Nanobody variants against a Kurthia DUF2922 domain-containing protein

Target sequence: MSKVLKMTFNLLPKGTFVVAVDGVKADVTETEVRTVMESIKASGVFKPKAGEIDSIASAEIVEQTTTPVIA

Starting nanobody (VHH) sequence: EVKLVESGGGLVQPGGSLRLSCAASGRILSASLIGWYRQTPGKQRDLVAGISRSGIIIYGDSVKGRFTISRDNTKNTVYLQMNSLKPEDTAVYYCAALEIDDRTGEPYKYWGQGTQVTVSS

This is the structural model for those sequences.
């Protein structure tokens, strides 16, 4: 079973953008997650069509089973 | 304090491969993200790939499926295996470590000196 890290960012002028990362280990820390999110924001690696990443909104770990339909 | 030393850059033909190494000296930063950025003249440094100590991995879309980032926590070394190289991958590649100041919550980065990767026939 893998854990999914959902990282949510606030957009300008409005809205949110979610980046999900599969395979997160149970010992992941808030500081580690915040560091990743700051890198995403600063780098501009993701370019949401709805707006520009403004700030970190939240992060959560979701436990779920992923079954590929198309590999 | 963290010091980053890059190696492995060079000239390669399109379709070729290179493996970059980034050795981090000094203390281990358990919360650090260590990664690779690249820069062409006149442009910002773009994130290529990053890996956290616990294994959170981020890839830029243009390298996903072609590049693989990994780390050896016993050596504090991060590797970037670059396969199927294209001319647009030509850039100076910088290793960087991102930390969050635990007193202020503010991010800061440490940069290596950069290593040139040139993909040309």
């Amino acid at each position: 079973m893998s854990k999914v890290l959902k990282m949510t960012f606030n957009l300008l002028p409005k809205g949110t953008f979610v980046v999900a990362v599969d395979g997160v280990k149970a010992d992941v820390t808030e500081t580690e997650v915040r560091t990743v999110m700051e890198s995403i924001k600063a780098s501009g690696v993701f370019k949401p069509k709805a707006g520009e990443i403004d700030s970190i909104a939240s992060a959560e770990i979701v436990e779920q089973t992923t079954t590929p339909v198309i590999a | 304090e963290v010091k980053l030393v890059e190696s492995g850059g060079g000239l390669v033909q399109p379709g070729g491969s290179l493996r970059l190494s980034c050795a981090a000296s000094g203390r281990i930063l358990s919360a650090s993200l260590i990664g690779w950025y690249r820069q062409t003249p006149g442009k910002q440094r773009d994130l290529v790939a990053g890996i956290s100590r616990s294994g959170i991995i981020i890839y830029g879309d243009s390298v996903k499926g072609r590049f693989t980032i990994s780390r050896d926590n016993t050596k504090n070394t991060v590797y970037l295996q670059m396969n199927s190289l294209k001319p647009e991958d030509t850039a100076v590649y910088y290793c960087a470590a991102l930390e969050i100041d635990d007193r202020t919550g503010e991010p800061y980065k440490y940069w290596g000196q950069g290593t040139q990767v040139t993909v040309s026939s």

The target was a DUF2922 domain-containing protein from Kurthia, or possibly one domain of it. The site centered on a target helix from T31 to S43, which presented acidic E32 and E38, polar T35 and S39, and hydrophobic V36 and I40. All structures were model-generated, and binding effects were predicted by scoring their interfaces, not measured. Each trial edited the baseline, the best design up to that point. Numbering is sequential along each chain.

Trial 1. The edit I100→T replaced a CDR3 residue that lay against target R34, T35 and E38. Predicted affinity was about the same, and the baseline stayed. The variant could not be placed reliably, so its contacts offered no explanation.

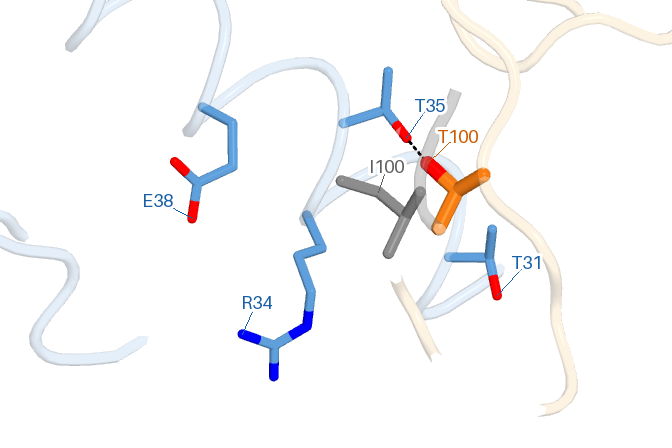
I100→T near target T31, R34, T35 and E38, with the old side chain gray, the new one orange and target residues blue. Here and below, any dashes link polar atoms that lie close in one sampled model; the text goes by what most predictions agree on, which may be fewer bonds.

Trial 2. S30→K altered a CDR1 residue with no consistent target contact. The calculation showed no clear preference, and the edit was not kept. Lysine also found no lasting partner, suggesting that this position lay outside the interface.

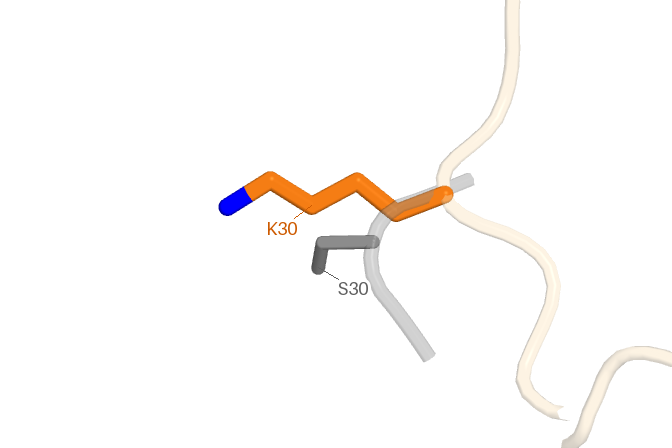
S30→K, with the old binder overlaid on the new pose and no target residue close enough to draw.

Trial 3. A31→S changed a CDR1 alanine that touched target T31 and made a backbone hydrogen bond to target T35. The edit was favored by the calculation and entered the baseline. Serine rested against target T31 and E32, so its small hydroxyl group may have suited this polar end of the helix.

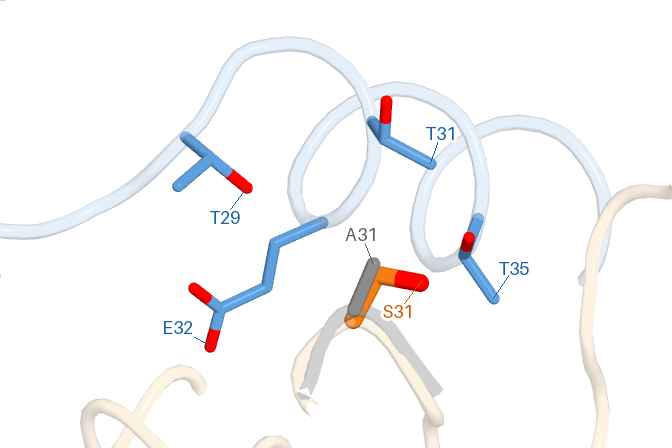
A31→S beside target T29, T31, E32 and T35.

Trial 4. In CDR2, R53→H replaced an arginine with a salt bridge to target D27 and a backbone hydrogen bond to target E32. Predicted affinity was essentially unchanged, and arginine was retained. Histidine kept only the backbone bond, implying that the salt bridge added little in this design.

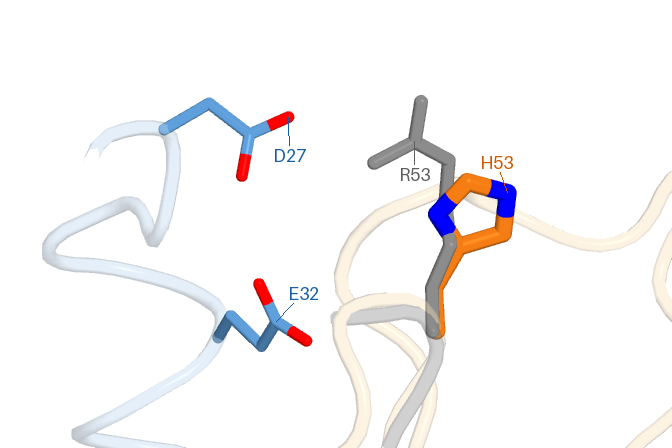
R53→H with target D27 and E32.

Trial 5. Y59→I exchanged a CDR2 tyrosine that grazed target V45 and F46. The calculation rated the two designs about equally, leaving the baseline in place. Isoleucine only brushed target F46, and such peripheral contact probably mattered little.

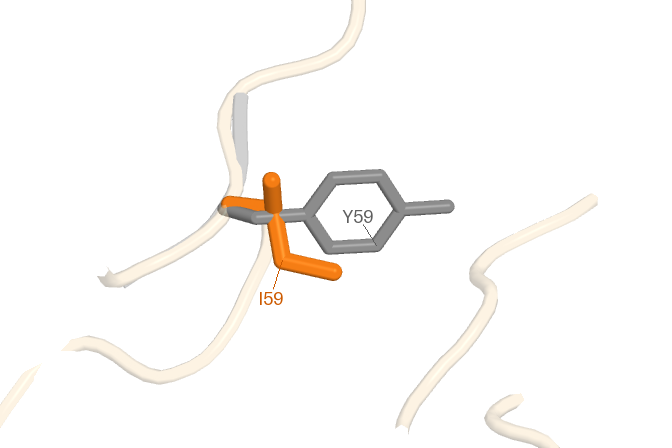
Y59→I, with no target residue near enough to draw.

Trial 6. S54→L, I56→V and I57→L were made together in CDR2. Binder S54 had hydrogen-bonded to target E32, binder I56 had nestled against target L5, V21, E32 and V36, and binder I57 had skimmed target V21. The combination was strongly disfavored by the calculation and dropped. No dependable pose emerged. Losing the serine hydroxyl or shortening the side chain at 56 could have been responsible, but no edit was tested alone.

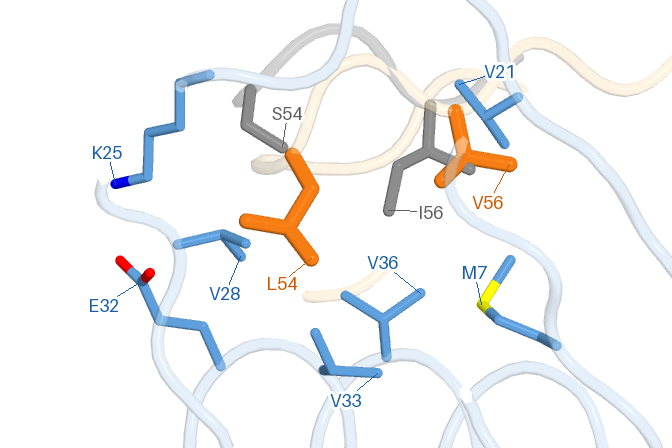
S54→L and I56→V with target M7, V21, K25, V28, E32, V33 and V36, the old binder overlaid on the new pose.

Trial 7. L33→F enlarged a CDR1 residue that contacted target V36. Predicted affinity was higher, and the variant became the baseline. Phenylalanine reached target T35 and S39 as well as V36, so the likely benefit was a broad ring covering more of the helix.

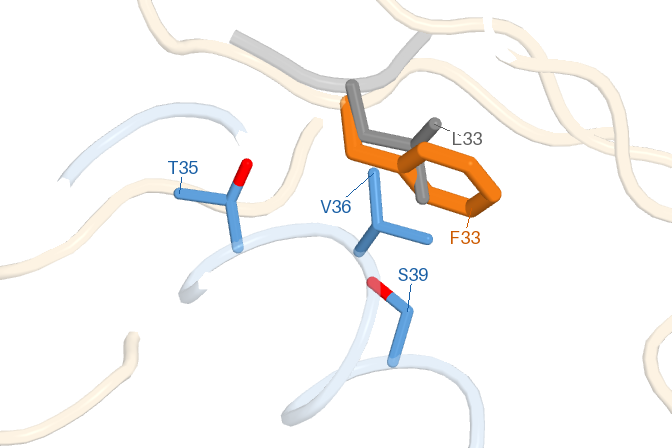
L33→F beside target T35, V36 and S39.

Trial 8. S31→K replaced the CDR1 serine, which in this baseline touched target T31 and E32 and made a backbone hydrogen bond to target T35. Predicted affinity was much lower, so serine stayed. Lysine held no stable contact, and binder P107 also lost its packing against target E38. The long side chain may have fitted poorly here, despite the acidic residue nearby.

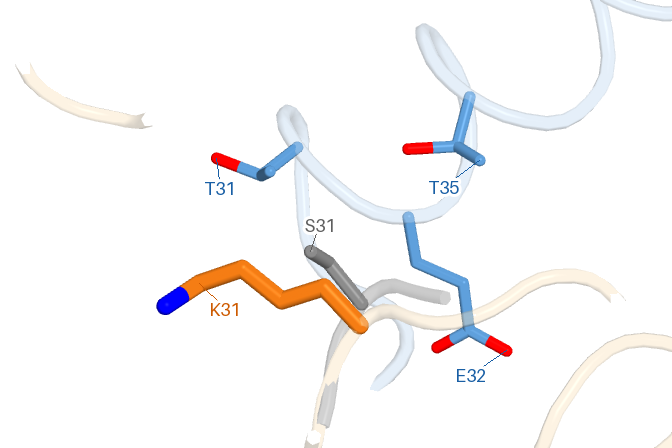
S31→K with target T31, E32 and T35.

Trial 9. S52→R changed a CDR2 serine that sat against target E32 and hydrogen-bonded to it. The calculation strongly disfavored the edit, which was discarded. The pose was uncertain, but arginine was plausibly too large for a position so close to the helix.

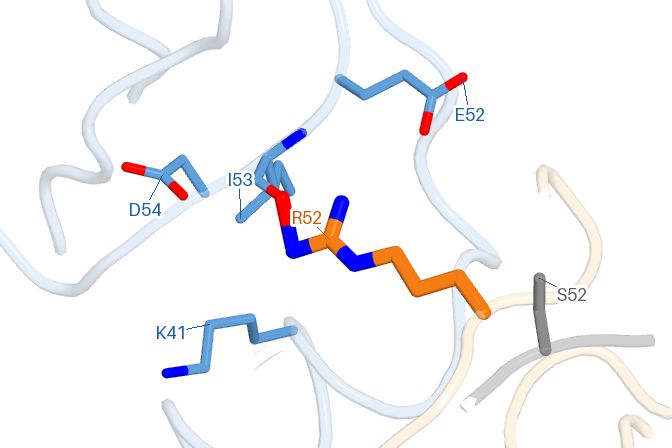
S52→R with target K41, E52, I53 and D54, the old binder overlaid on the new pose.

Trial 10. S31→N altered the CDR1 serine that touched target T31 and E32 and had a backbone bond to target T35. Predicted affinity hardly moved, and the baseline stood. Asparagine kept that bond and lay against target T31 and T35, suggesting that another compact polar residue could serve equally well.

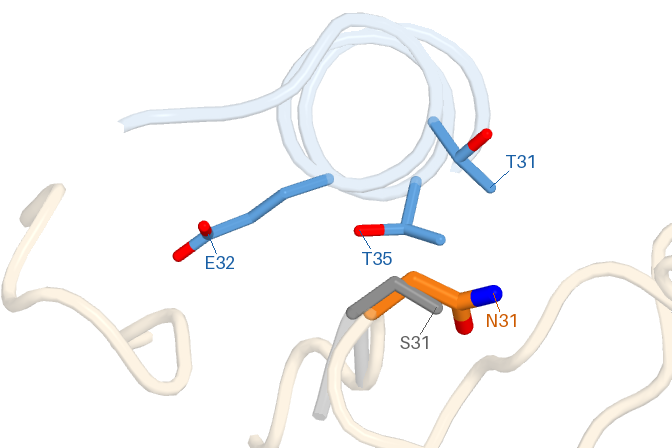
S31→N with target T31, E32 and T35.

Trial 11. I58→N replaced a CDR2 isoleucine seated on target V36, I40 and F46. This edit was heavily disfavored by the calculation and not carried forward. The binder adopted a different pose, with asparagine hydrogen-bonded to the backbone of target D22. A polar amide probably could not replace isoleucine as an anchor on the hydrophobic patch.

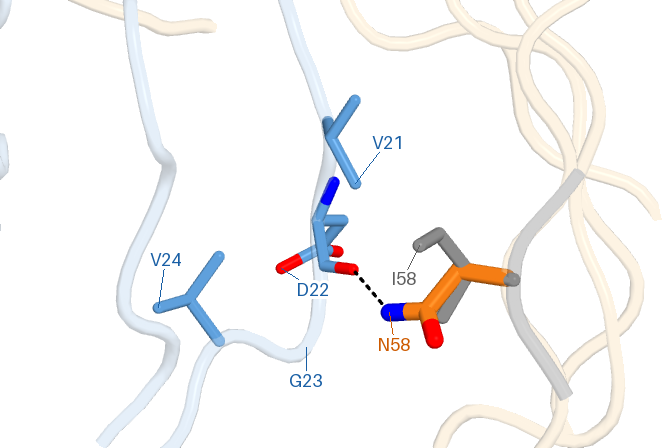
I58→N with target V21, D22, G23 and V24, the old binder overlaid on the new pose.

Trial 12. In CDR3, L98→D changed a leucine that leaned on target T35, E38 and S39. The calculation favored the edit, and it joined the baseline. Aspartate touched target S39 and hydrogen-bonded to it, while binder I56 gained contact with target V28 and binder I100 with target R34. A short hydrogen-bond acceptor apparently suited the serine hydroxyl better than leucine did.

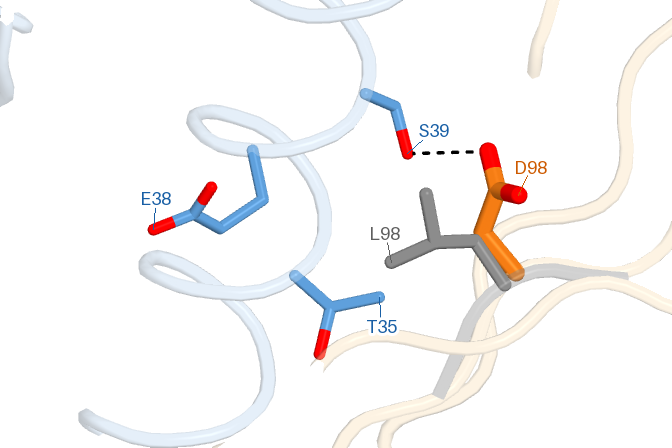
L98→D beside target T35, E38 and S39.

Trial 13. S32→G, Y59→D and D98→Y spanned all three CDRs. Binder S32 had lightly touched target T35, binder Y59 had grazed target V45 and F46, and binder D98 had hydrogen-bonded to target S39. Predicted affinity was far lower, and none of the edits was kept. Glycine made no consistent contact, the new aspartate remained peripheral, and tyrosine lay on target T35, E38 and S39 without the hydrogen bond. That loss may have contributed, though the edits' effects could not be separated.

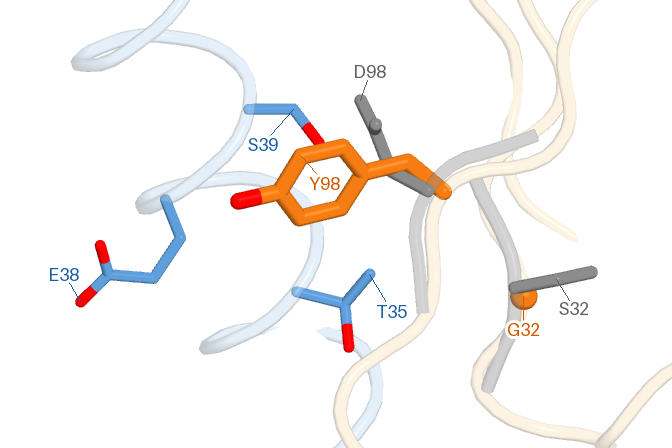
D98→Y and S32→G with target T35, E38 and S39.

Trial 14. S31→K in CDR1 was combined with E99→Q and P107→K in CDR3. Binder S31 had contacted target T31, E32 and T35, while binder E99 and P107 had only brushed target T35 and E38, respectively. The set was favored by the calculation and became the baseline. Binder K31 had no steady partner and Q99 remained marginal, but K107 lay against target E38 and formed a salt bridge with it. Binder R53 gained a salt bridge to target D27 and a hydrogen bond to its backbone, and traded its backbone bond to target E32 for packing. Binder I56 lost contact with target V28. The new charge pairs may have offset S31→K, which was disfavored alone in an earlier baseline, but no single edit could be credited.

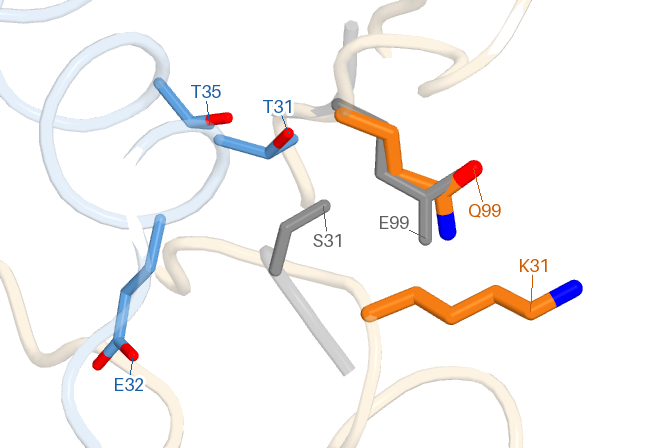
S31→K and E99→Q with target T31, E32 and T35.

Trial 15. I100→D replaced the CDR3 isoleucine, which now rested on target T31, R34, T35 and E38. Predicted affinity was much lower, and isoleucine stayed. Aspartate touched target T31 and hydrogen-bonded to target T35, but binder R53 lost its bonds to target D27, and binder K107 its packing against target E38. Since threonine had been tolerated earlier, negative charge near target E38 was a likelier cause than lost hydrophobic contact alone.

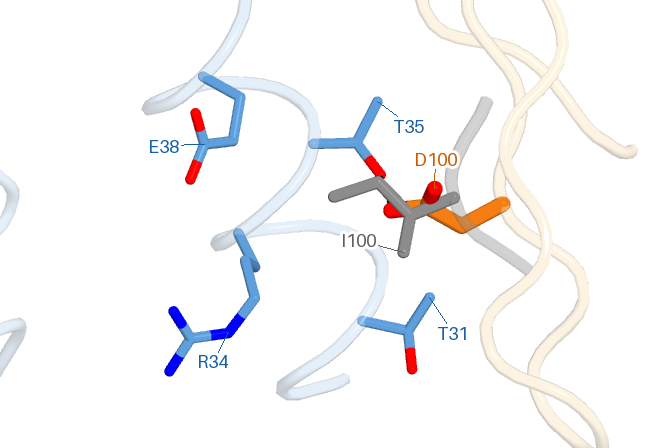
I100→D with target T31, R34, T35 and E38.

Trial 16. D98→K reversed the charge of the CDR3 residue hydrogen-bonded to target S39. The calculation strongly disfavored it, and the baseline held. Lysine lay against target T35 instead, while binder R53 lost its bonds to target D27 and binder I100 its contact with target T31. As with leucine and tyrosine, the larger side chain seemed unable to supply aspartate's hydrogen bond.

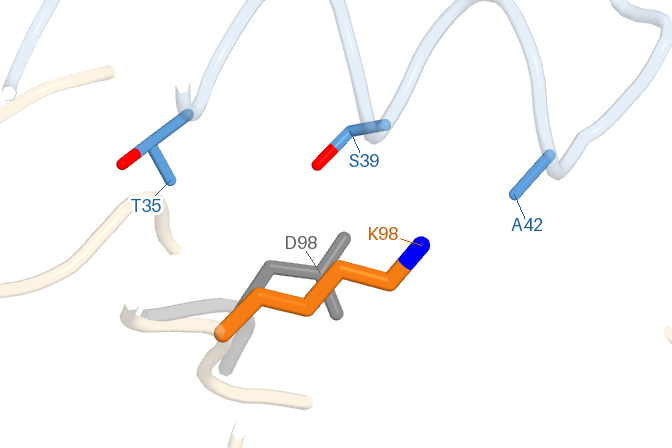
D98→K with target T35, S39 and A42.

Trial 17. S52→K replaced the CDR2 serine that touched and hydrogen-bonded to target E32. Predicted affinity was far lower, and serine was retained. As with arginine, no reliable pose was found, suggesting that small size and a hydroxyl mattered more here than complementary charge.

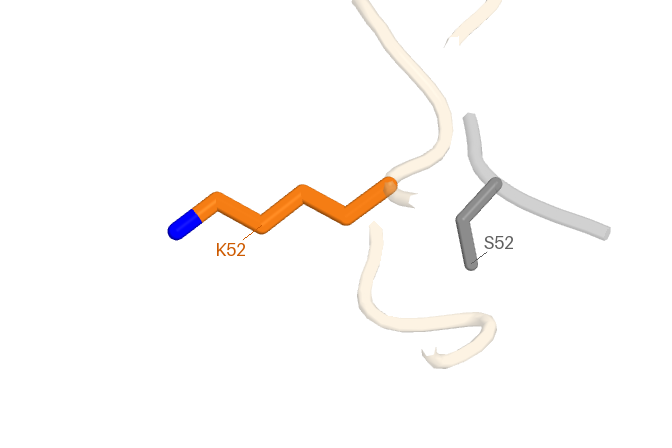
S52→K, with the old binder overlaid on the new pose and no target residue close enough to draw.

The best design came from trial 14 and differed from the start by A31→K, L33→F, L98→D, E99→Q and P107→K. Its predicted affinity was much higher than that of the start, and its interface was modelled with confidence.

Final sequence: EVKLVESGGGLVQPGGSLRLSCAASGRILSKSFIGWYRQTPGKQRDLVAGISRSGIIIYGDSVKGRFTISRDNTKNTVYLQMNSLKPEDTAVYYCAADQIDDRTGEKYKYWGQGTQVTVSS

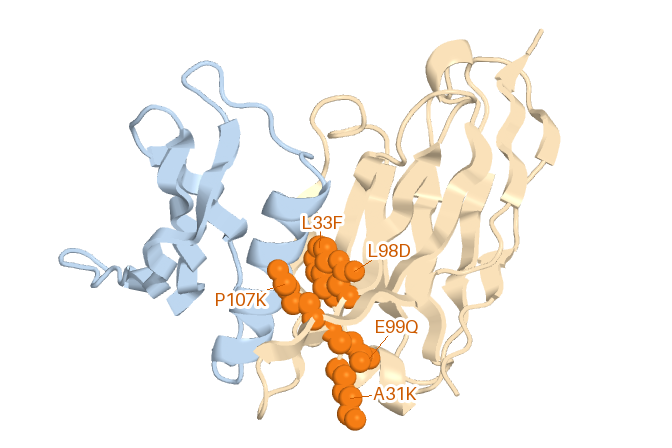
The final complex, with the target pale blue, the binder pale orange and side chains that differ from the start as orange spheres.

Overall, the predictions favored a binder that matched both the polar and hydrophobic parts of the target helix. In CDR2, this meant small hydroxyl residues at 52 and probably 54 for target E32, with isoleucine at 58 and probably 56 on the hydrophobic surface around target V36. Elsewhere, they favored an aromatic ring at binder 33, a short acceptor at binder 98 for target S39, and an uncharged residue at binder 100. The best design also paired binder K107 with target E38, binder R53 with target D27 and E32, and binder D102 with target T31, although the separate value of these pairs was not established.

The predictions argued against long basic side chains at binder 52 or 98, a polar residue at 58 and an acid at 100. At binder 31, serine or asparagine was the safer choice, since lysine was favored only alongside other edits. Nearby acidic target residues were not in themselves a reason to add positive charge, which appeared to suit only positions with room for a long side chain.